# Side-chain substitutions in a minibinder against NrdR

Target, the transcriptional repressor NrdR from Pseudomonadota: MKCPFCSHLETQVIETRVFEDAASIRRRRQCAACSKRFTTYERSDVSFPAVVKKDGRRVEYGHDKLLASFKLALRKRPVSTGRIDSAIERIEEKLLNLGLREVPSSRIGELVMRELKKLDKVAYIRFASVYRSFEGIDDFRALVDEVRK

Starting design, a 68-residue minibinder: GEEGREDEDEEEIELIEEFIEILREFLEDMREDEDFDFDDDEWAEQVQRAYKLYELLKRALRRLRRRQ

Predicted complex (target, then binder):
């Protein structure tokens, strides 16, 4: 790694610390030329697939947007923050494991529906009402069948 | 039998009434949430879809009640 003080290309790691969450690594480095010390941080560089909307727009996947969807569907429902976080982690793991550059927004909606069905039936109905197209009463009857099974 | 059909209609009416109430409360919550961006096109589409289902269920409820 290049030294930020003198631009020499050789710097050596002299100390490594793994943070408690294991999500990042702090390294202390020393330049081989000027002997100055500096700190670097390392984390995994993972890329979620882009989200393709119904109109063809391509947007970045957003953790906060997914969390907002869960919070809205679960508003005033007796579901802990920990259960919500775990559901999101499962969705994000699935998205990363697809290995795709893009995913249709409908795929994310299906994953959210699966998690909400486990978490709370009312939240599942709420989410279905905003993410599905209901053209007639038969579509509603199909939703009822999903909730009862 | 015919009693079986009337029991099915009554059960469906009760389910529709329950879902109407769930949707009414949800639509109220969506309108009161200060954290949502009202200019967000996705939010507006979500509200419209939920409202469409709510109106569909109200219409279906009126039709079922007329048959009784």
């Amino acid at each position: 790694m290049k030294c930020p003080f003198c631009s020499h290309l050789e710097t050596q790691v002299i100390e490594t610390r793994v943070f408690e969450d294991a999500a990042s690594i702090r390294r202390r480095r020393q330049c081989a030329a000027c002997s100055k010390r500096f700190t670097t941080y390392e984390r995994s560089d993972v890329s979620f697939p882009a989200v393709v909307k119904k109109d063809g727009r391509r947007v970045e996947y957003g953790h906060d947007k997914l969390l907002a969807s869960f919070k809205l569907a679960l508003r005033k429902r007796p579901v802990s923050t920990g259960r919500i976080d775990s559901a999101i982690e499962r969705i994000e793991e699935k998205l990363l494991n697809l290995g795709l550059r893009e995913v249709p927004s409908s795929r994310i909606g299906e994953l959210v529906m699966r998690e909400l069905k486990k978490l709370d039936k009312v939240a599942y109905i709420r989410f279905a009402s905003v993410y599905r197209s209901f053209e007639g009463i038969d579509d509603f009857r199909a939703l009822v069948d999903e909730v009862r099974k | 039998g015919e009693e079986g059909r009337e029991d099915e209609d009554e059960e469906e009416i009760e389910l529709i009434e329950e879902f109407i109430e769930i949707l009414r409360e949800f639509l109220e919550d969506m309108r009161e949430d200060e954290d949502f961006d009202f200019d967000d096109d996705e939010w507006a589409e979500q509200v419209q879809r939920a409202y469409k289902l709510y109106e569909l269920l109200k219409r279906a409820l009126r039709r079922l009640r007329r048959r009784q």

The site on NrdR comprised helical residues, including Leu72, Ile125, Val130, Ile137 and Phe140, and the loop from Arg132 to Gly136, with charged side chains around them. The binder presented two helices to this surface. All structures and binding outcomes were computed, and none was measured. Each trial was compared with the reference, the best design up to that point, which was initially the starting design.

## Arg49→Val, Leu53→Tyr and Leu57→Tyr

The first trial combined Arg49→Val, Leu53→Tyr and Leu57→Tyr in helix 2, and predicted binding worsened greatly. In the reference, Arg49 hydrogen-bonded to the backbone of target Val130, Leu53 lay against target Ser129 and Phe134, and Leu57 met target Phe140. Valine cannot make that side-chain hydrogen bond, and the tyrosines may have been too bulky, but the variant could not be placed reliably.

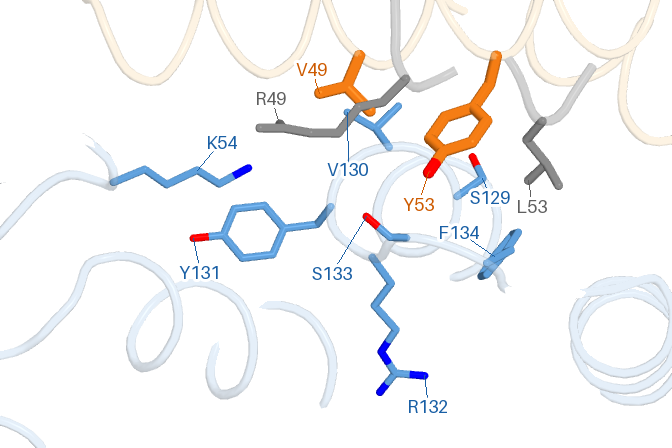
Arg49→Val and Leu53→Tyr near target Lys54, Ser129, Val130 and Phe134, with old side chains gray, new ones orange and target residues blue. Each close-up shows one of several predicted models, with close polar atoms joined by dashes; the discussion ignores those that don't recur across predictions.

## Glu25→Lys, Leu56→Ile and Ala60→Val

For the Glu25→Lys, Leu56→Ile and Ala60→Val variant, predicted affinity declined. Glu25 in helix 1 had grazed target Lys76 and Arg126, whereas lysine made no lasting contact, perhaps through charge repulsion. In helix 2, Ile56 kept leucine's contacts with target Phe134 and Gly136 but lost Ile137, which Val60 touched as alanine had.

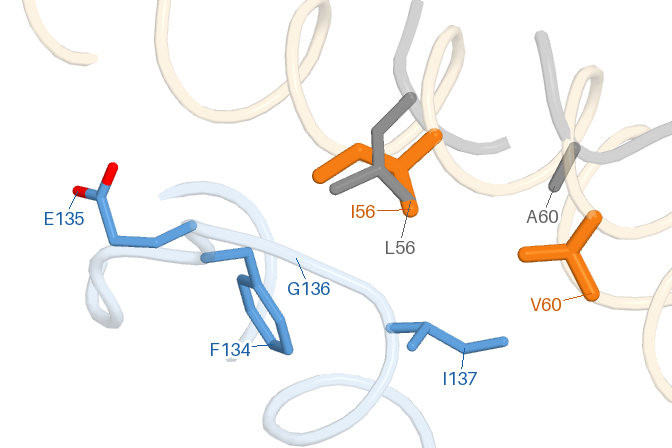
Leu56→Ile and Ala60→Val beside target Phe134, Gly136 and Ile137.

## Glu25→Asp, Phe36→Asp and Leu56→Thr

The Glu25→Asp, Phe36→Asp and Leu56→Thr variant was predicted to bind far worse. Phe36, in the binder's loop, had covered target Leu72, and Leu56 had rested on the stretch around target Phe134. Smaller, polar residues plausibly weakened both hydrophobic contacts, although no dependable bound structure emerged to show it.

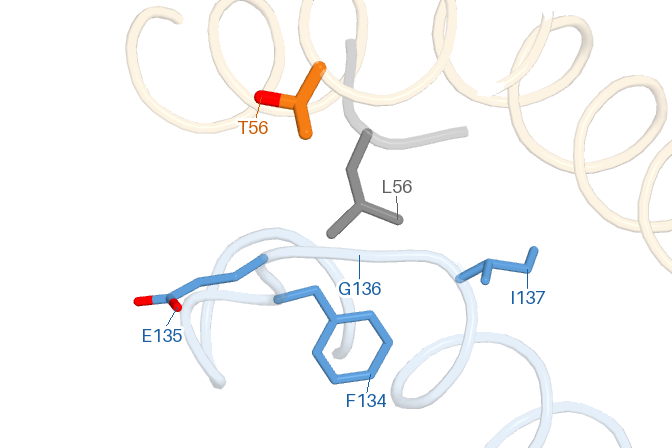
Leu56→Thr beside target Phe134 to Ile137.

## Leu15→Phe, Phe26→Tyr and Leu57→Asn

Carrying Leu15→Phe, Phe26→Tyr and Leu57→Asn, the binder was expected to attach much less firmly, and its position was uncertain. In helix 1, Leu15 had only brushed target Val144 and Arg148, while Phe26 lay against target Leu72 and Arg126. Asn57 would offer a polar amide to target Phe140, a possible cause that could not be separated from the two enlarged side chains.

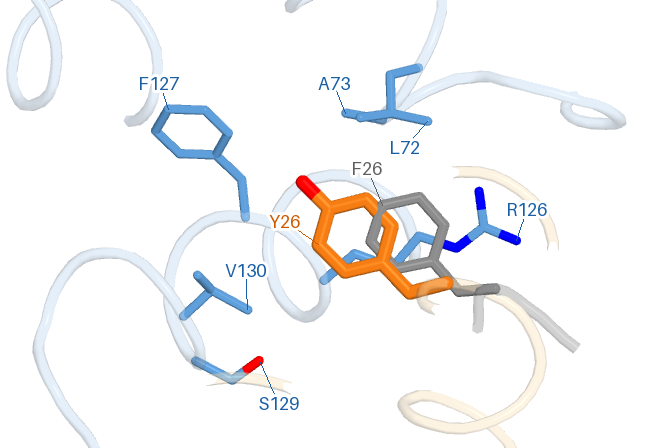
Phe26→Tyr near target Leu72, Arg126 and Val130.

## Arg49→Lys, Ala50→Lys and Leu56→Trp

With Arg49→Lys, Ala50→Lys and Leu56→Trp, the modelled association deteriorated sharply, leaving no credible arrangement of the complex. Ala50 in helix 2 had sat close enough to target Ser129 for their backbones to hydrogen-bond. A long lysine there, or tryptophan against the target loop, may have obstructed that approach.

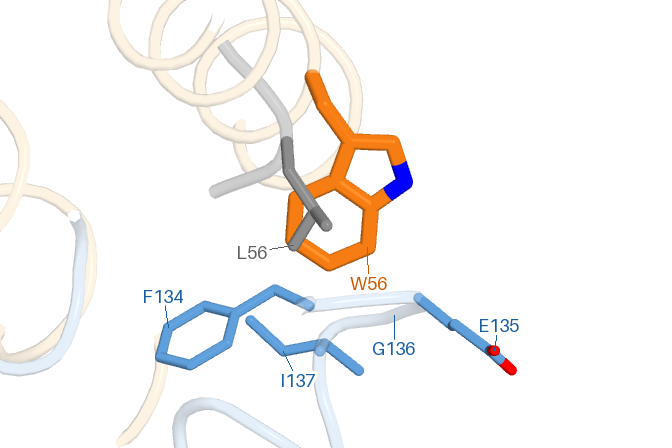
Leu56→Trp beside target Phe134 to Ile137.

## Phe19→Met, Phe26→Asp and Leu56→Gly

This trial introduced Phe19→Met, Phe26→Asp and Leu56→Gly, and predicted binding fell steeply. Phe19 in helix 1 had spanned target Ile125, Phe140 and Val144. The substitutions removed aromatic rings and the entire side chain at 56, probably sacrificing much hydrophobic burial. No trustworthy placement was obtained.

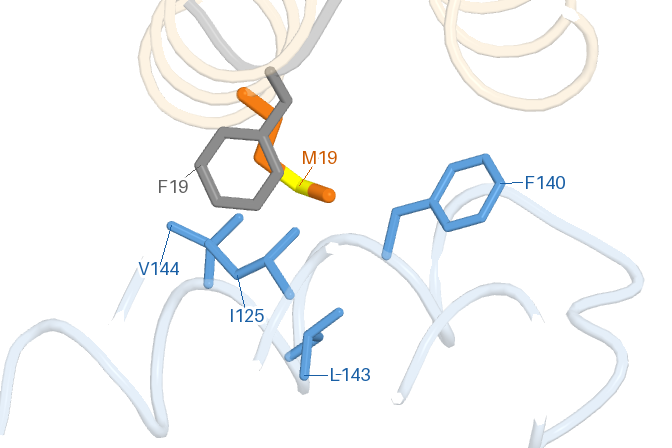
Phe19→Met near target Ile125, Phe140 and Val144.

## Glu25→Met, Leu56→His and Leu57→Lys

For the Glu25→Met, Leu56→His and Leu57→Lys variant, computed affinity dropped greatly, and the binding geometry was unresolved. The leucines had faced target Phe134, Ile137 and Phe140, a nonpolar surface likely to compensate poorly for stripping water from histidine or lysine.

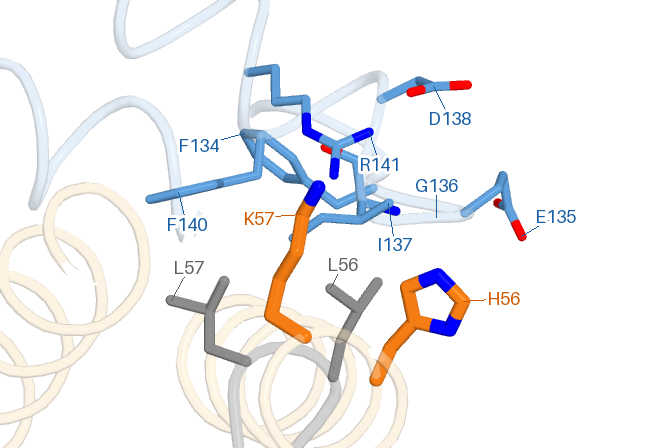
Leu56→His and Leu57→Lys near target Phe134, Ile137 and Phe140, with the variant laid onto the earlier design's pose.

## Asp40→Glu, Gln46→Asn and Leu56→Ile

The Asp40→Glu, Gln46→Asn and Leu56→Ile variant was predicted to bind about as well as the reference, which was retained. In helix 2, neither acid at 40 engaged the target consistently, and Asn46 preserved glutamine's contact with target Val130. Ile56 touched target Phe134, Glu135 and Gly136 but not Ile137, and binder Asp39 gained a salt bridge to target Lys65. Conservative changes appeared to be tolerated here.

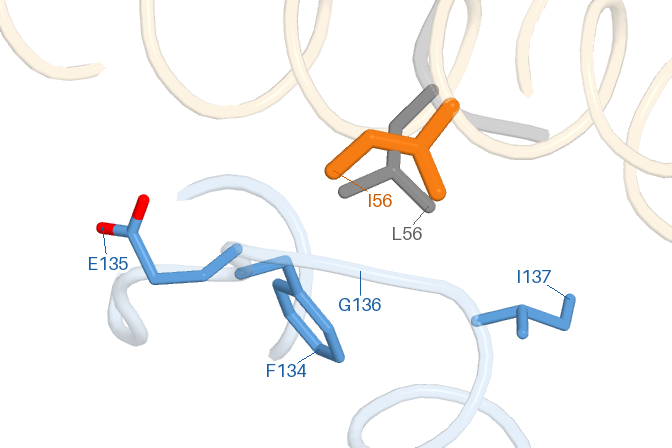
Leu56→Ile beside target Phe134, Glu135 and Gly136.

## Glu42→Gln, Leu56→Asn and Leu57→Val

Carrying Glu42→Gln, Leu56→Asn and Leu57→Val, the binder was expected to attach far less firmly. Position 42 in helix 2 stayed unengaged, Asn56 merely grazed target Glu135, and the shorter Val57 no longer reached target Phe140. The binder shifted, breaking the hydrogen bonds from its Arg49 and Ala50 to target Val130 and Ser129. This suggested that the leucines helped seat the whole helix.

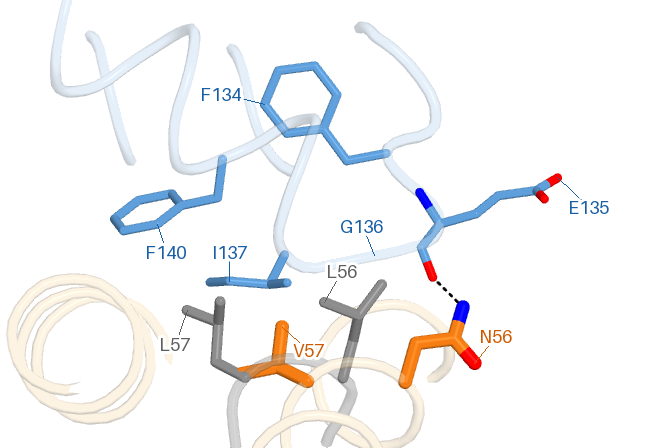
Leu56→Asn and Leu57→Val near target Phe134, Glu135 and Phe140.

## Phe19→Tyr, Asp29→Asn and Leu53→Ala

With Phe19→Tyr, Asp29→Asn and Leu53→Ala, the modelled association weakened. Tyr19 kept phenylalanine's partners, and binder Glu18 gained a salt bridge to target Lys121. Neutral Asn29 in helix 1 still touched target Arg75 but lost the salt bridge to Lys76. Ala53 reached target Ser129 and Phe134 with less bulk, while binder Ala50 stopped nestling against Ser129. The lost charge or thinner packing could have been responsible.

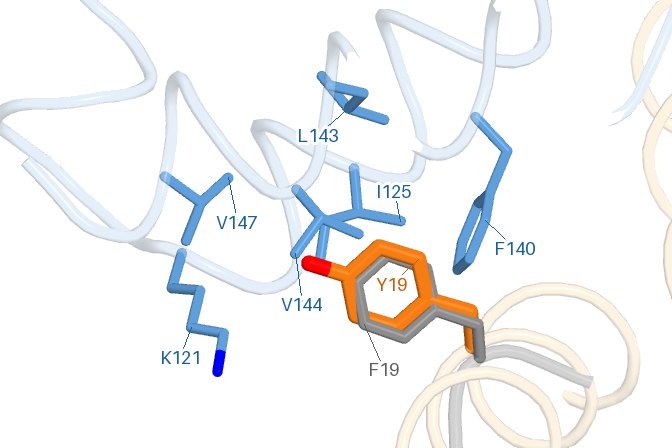
Phe19→Tyr near target Lys121, Ile125, Phe140 and Val144.

## Phe19→Tyr, Phe26→His and Leu56→Ile

The next trial combined Phe19→Tyr, Phe26→His and Leu56→Ile, and predicted binding improved. The variant became the reference, carrying all three forward. Tyr19 still lay against target Ile125, Phe140 and Val144, His26 kept target Leu72 and Arg126, and Ile56 exchanged target Ile137 for Glu135. The new rings added polarity while preserving flat packing surfaces, which may suit a patch bordered by charges. The nearly unchanged contacts did not, however, explain the gain.

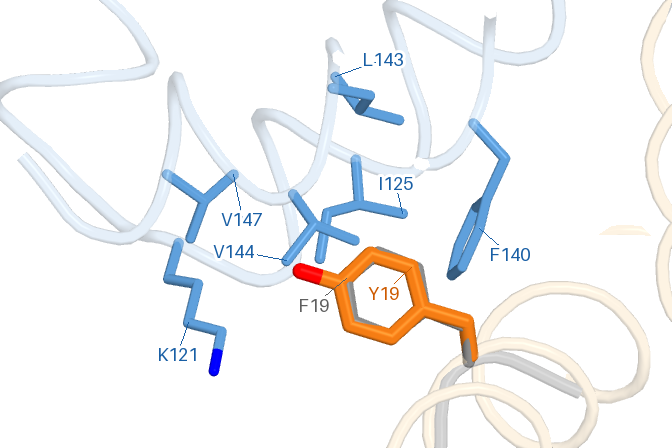
Phe19→Tyr beside target Ile125, Phe140 and Val144.

## Leu15→Phe, Asp29→Ser and Leu57→His

For the Leu15→Phe, Asp29→Ser and Leu57→His variant, predicted affinity declined sharply, with no reliable bound position. In the new reference, Leu15 lay against target Val144 and Arg148, Asp29 against target Arg75, and Leu57 against target Phe140. Crowding at 15, loss of charge at 29 or a poorer fit at 57 might each have contributed.

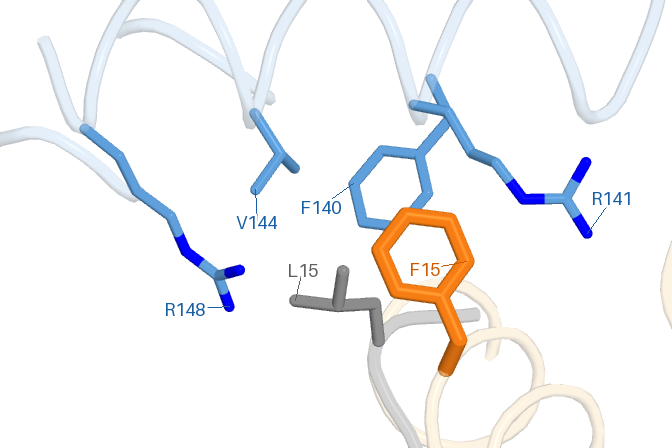
Leu15→Phe near target Phe140, Val144 and Arg148.

## Tyr19→Met, Lys52→Arg and Leu53→Arg

The Tyr19→Met, Lys52→Arg and Leu53→Arg variant was predicted to bind much worse. Met19 lost target Ile125. Lys52 in helix 2 had made a salt bridge to target Glu135 and a hydrogen bond to the Phe134 backbone, and arginine kept neither. Arg53 bonded to the backbone of target Arg132, but it and binder Ala50 both lost Ser129. New helix 1 contacts, including binder Leu23 with Ser129, apparently did not offset the disturbance to helix 2.

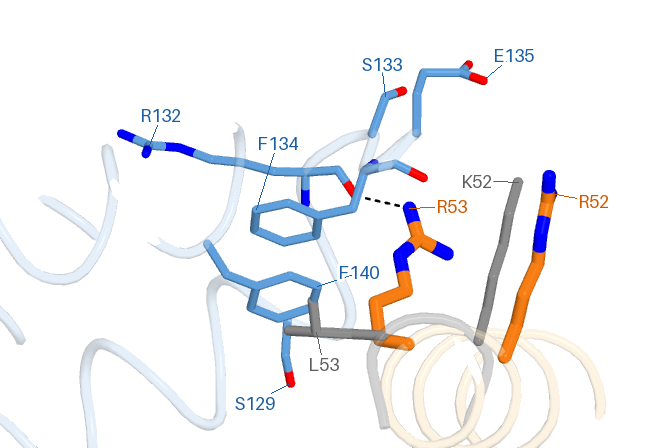
Leu53→Arg and Lys52→Arg near target Ser129, Arg132, Phe134 and Glu135.

## Ile22→Val, Ile56→Val and Leu57→Tyr

Carrying Ile22→Val, Ile56→Val and Leu57→Tyr, the binder was expected to attach much less firmly and could not be positioned with confidence. Ile22 in helix 1 had touched target Val122 and Ile125. The valines each removed a carbon, while Tyr57 brought a large ring toward target Phe140. The shared tyrosine with the first trial suggested a size limit at 57, without isolating it.

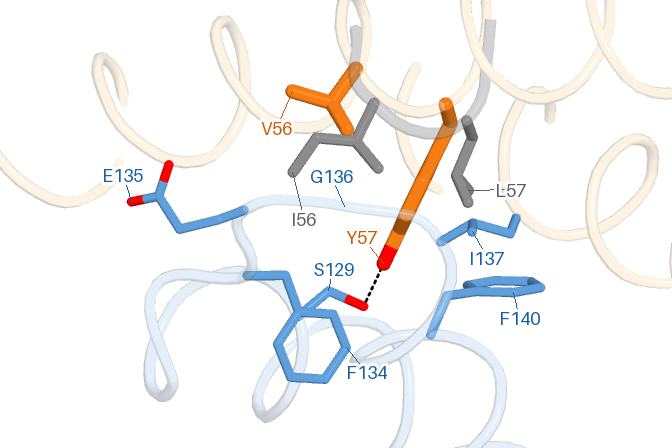
Leu57→Tyr and Ile56→Val near target Phe134, Ile137 and Phe140.

## Glu18→Phe, Ala50→Met and Lys52→Arg

With Glu18→Phe, Ala50→Met and Lys52→Arg, the modelled association deteriorated greatly. Phe18 in helix 1 traded a salt bridge with target Lys121 for contact with Ile125. Met50 touched target Val130 but lost Ser129 and its backbone hydrogen bond. Arg52 again failed to engage, and binder Ile56 lost target Phe134 and Glu135. Despite new helix 1 contacts, the larger side chains seemed to loosen helix 2.

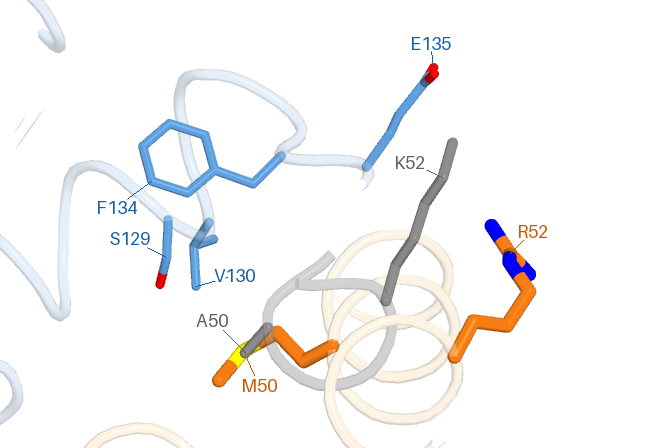
Ala50→Met and Lys52→Arg near target Ser129, Val130, Phe134 and Glu135.

## Ile16→Phe, Ile22→Val and Phe38→Glu

This trial introduced Ile16→Phe, Ile22→Val and Phe38→Glu, and predicted binding improved, so all three entered the reference. In helix 1, Ile16 had only skimmed target Ile137 and Phe140, whereas the larger Phe16 rested against both. Val22 kept target Val122 but lost Ile125, and loop position 38 remained unengaged. Binder Ile56 regained target Ile137, while Tyr19 lost target Val144 and Glu25 lost a salt bridge to target Arg126. Fuller hydrophobic packing around Ile137 was a plausible, though unisolated, explanation.

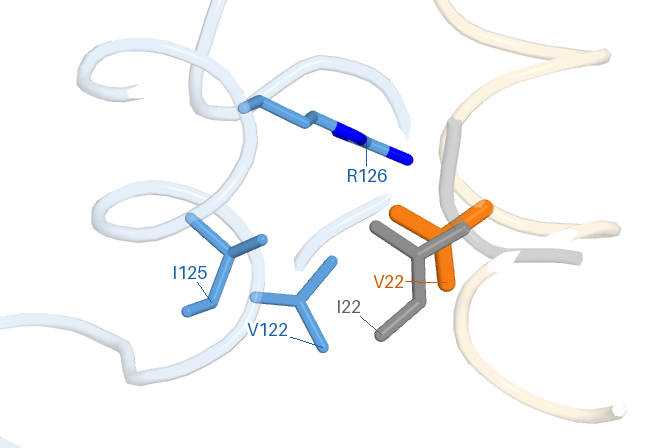
Ile22→Val near target Val122, Ile125 and Arg126.

## The resulting design

The best design overall carried Ile16→Phe, Phe19→Tyr, Ile22→Val, Phe26→His, Phe38→Glu and Leu56→Ile. It was predicted to bind far better than the starting design, with a confidently modelled interface.

Final sequence: GEEGREDEDEEEIELFEEYIEVLREHLEDMREDEDFDEDDDEWAEQVQRAYKLYEILKRALRRLRRRQ

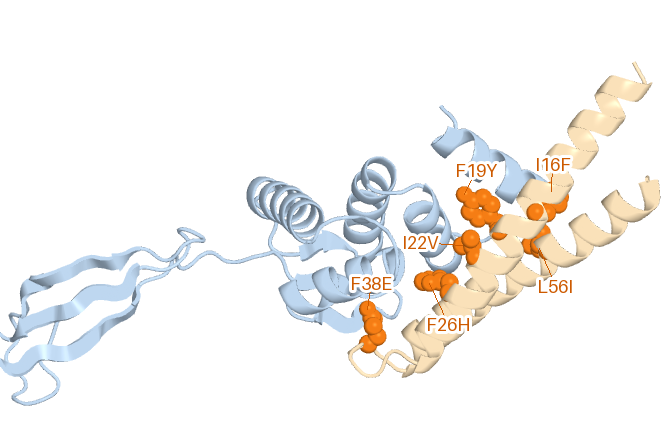
The whole final complex, with the target pale blue, the binder pale orange and side chains that differ from the start as orange spheres.

## What NrdR wants from a binder

Because substitutions were always tested together, the preferences at individual positions are inferences. The predictions favored hydrophobic coverage of target Ile125, Phe134, Ile137 and Phe140, supplied by aromatic rings at binder positions 16 and 19, leucines at 53 and 57, and isoleucine or leucine at 56. Histidine at 26 suited target Leu72 and Arg126, and valine sufficed at 22.

They also favored a close approach of helix 2, with a small alanine at binder position 50 against target Ser129, Arg49 bonding to the backbone of target Val130, and Lys52 engaging target Phe134 and Glu135. Around this core, binder Glu12, Asp29, Asp39 and Glu42 paired with target Arg141, Arg75, Arg57 and Lys53, respectively.

The predictions argued against bulk at binder position 50, arginine at 52, loss of the ring at 19 or the acid at 29, and small, polar or oversized residues at 53 and 56. Above all they favored keeping Leu57, since every variant that replaced it was predicted to bind far worse.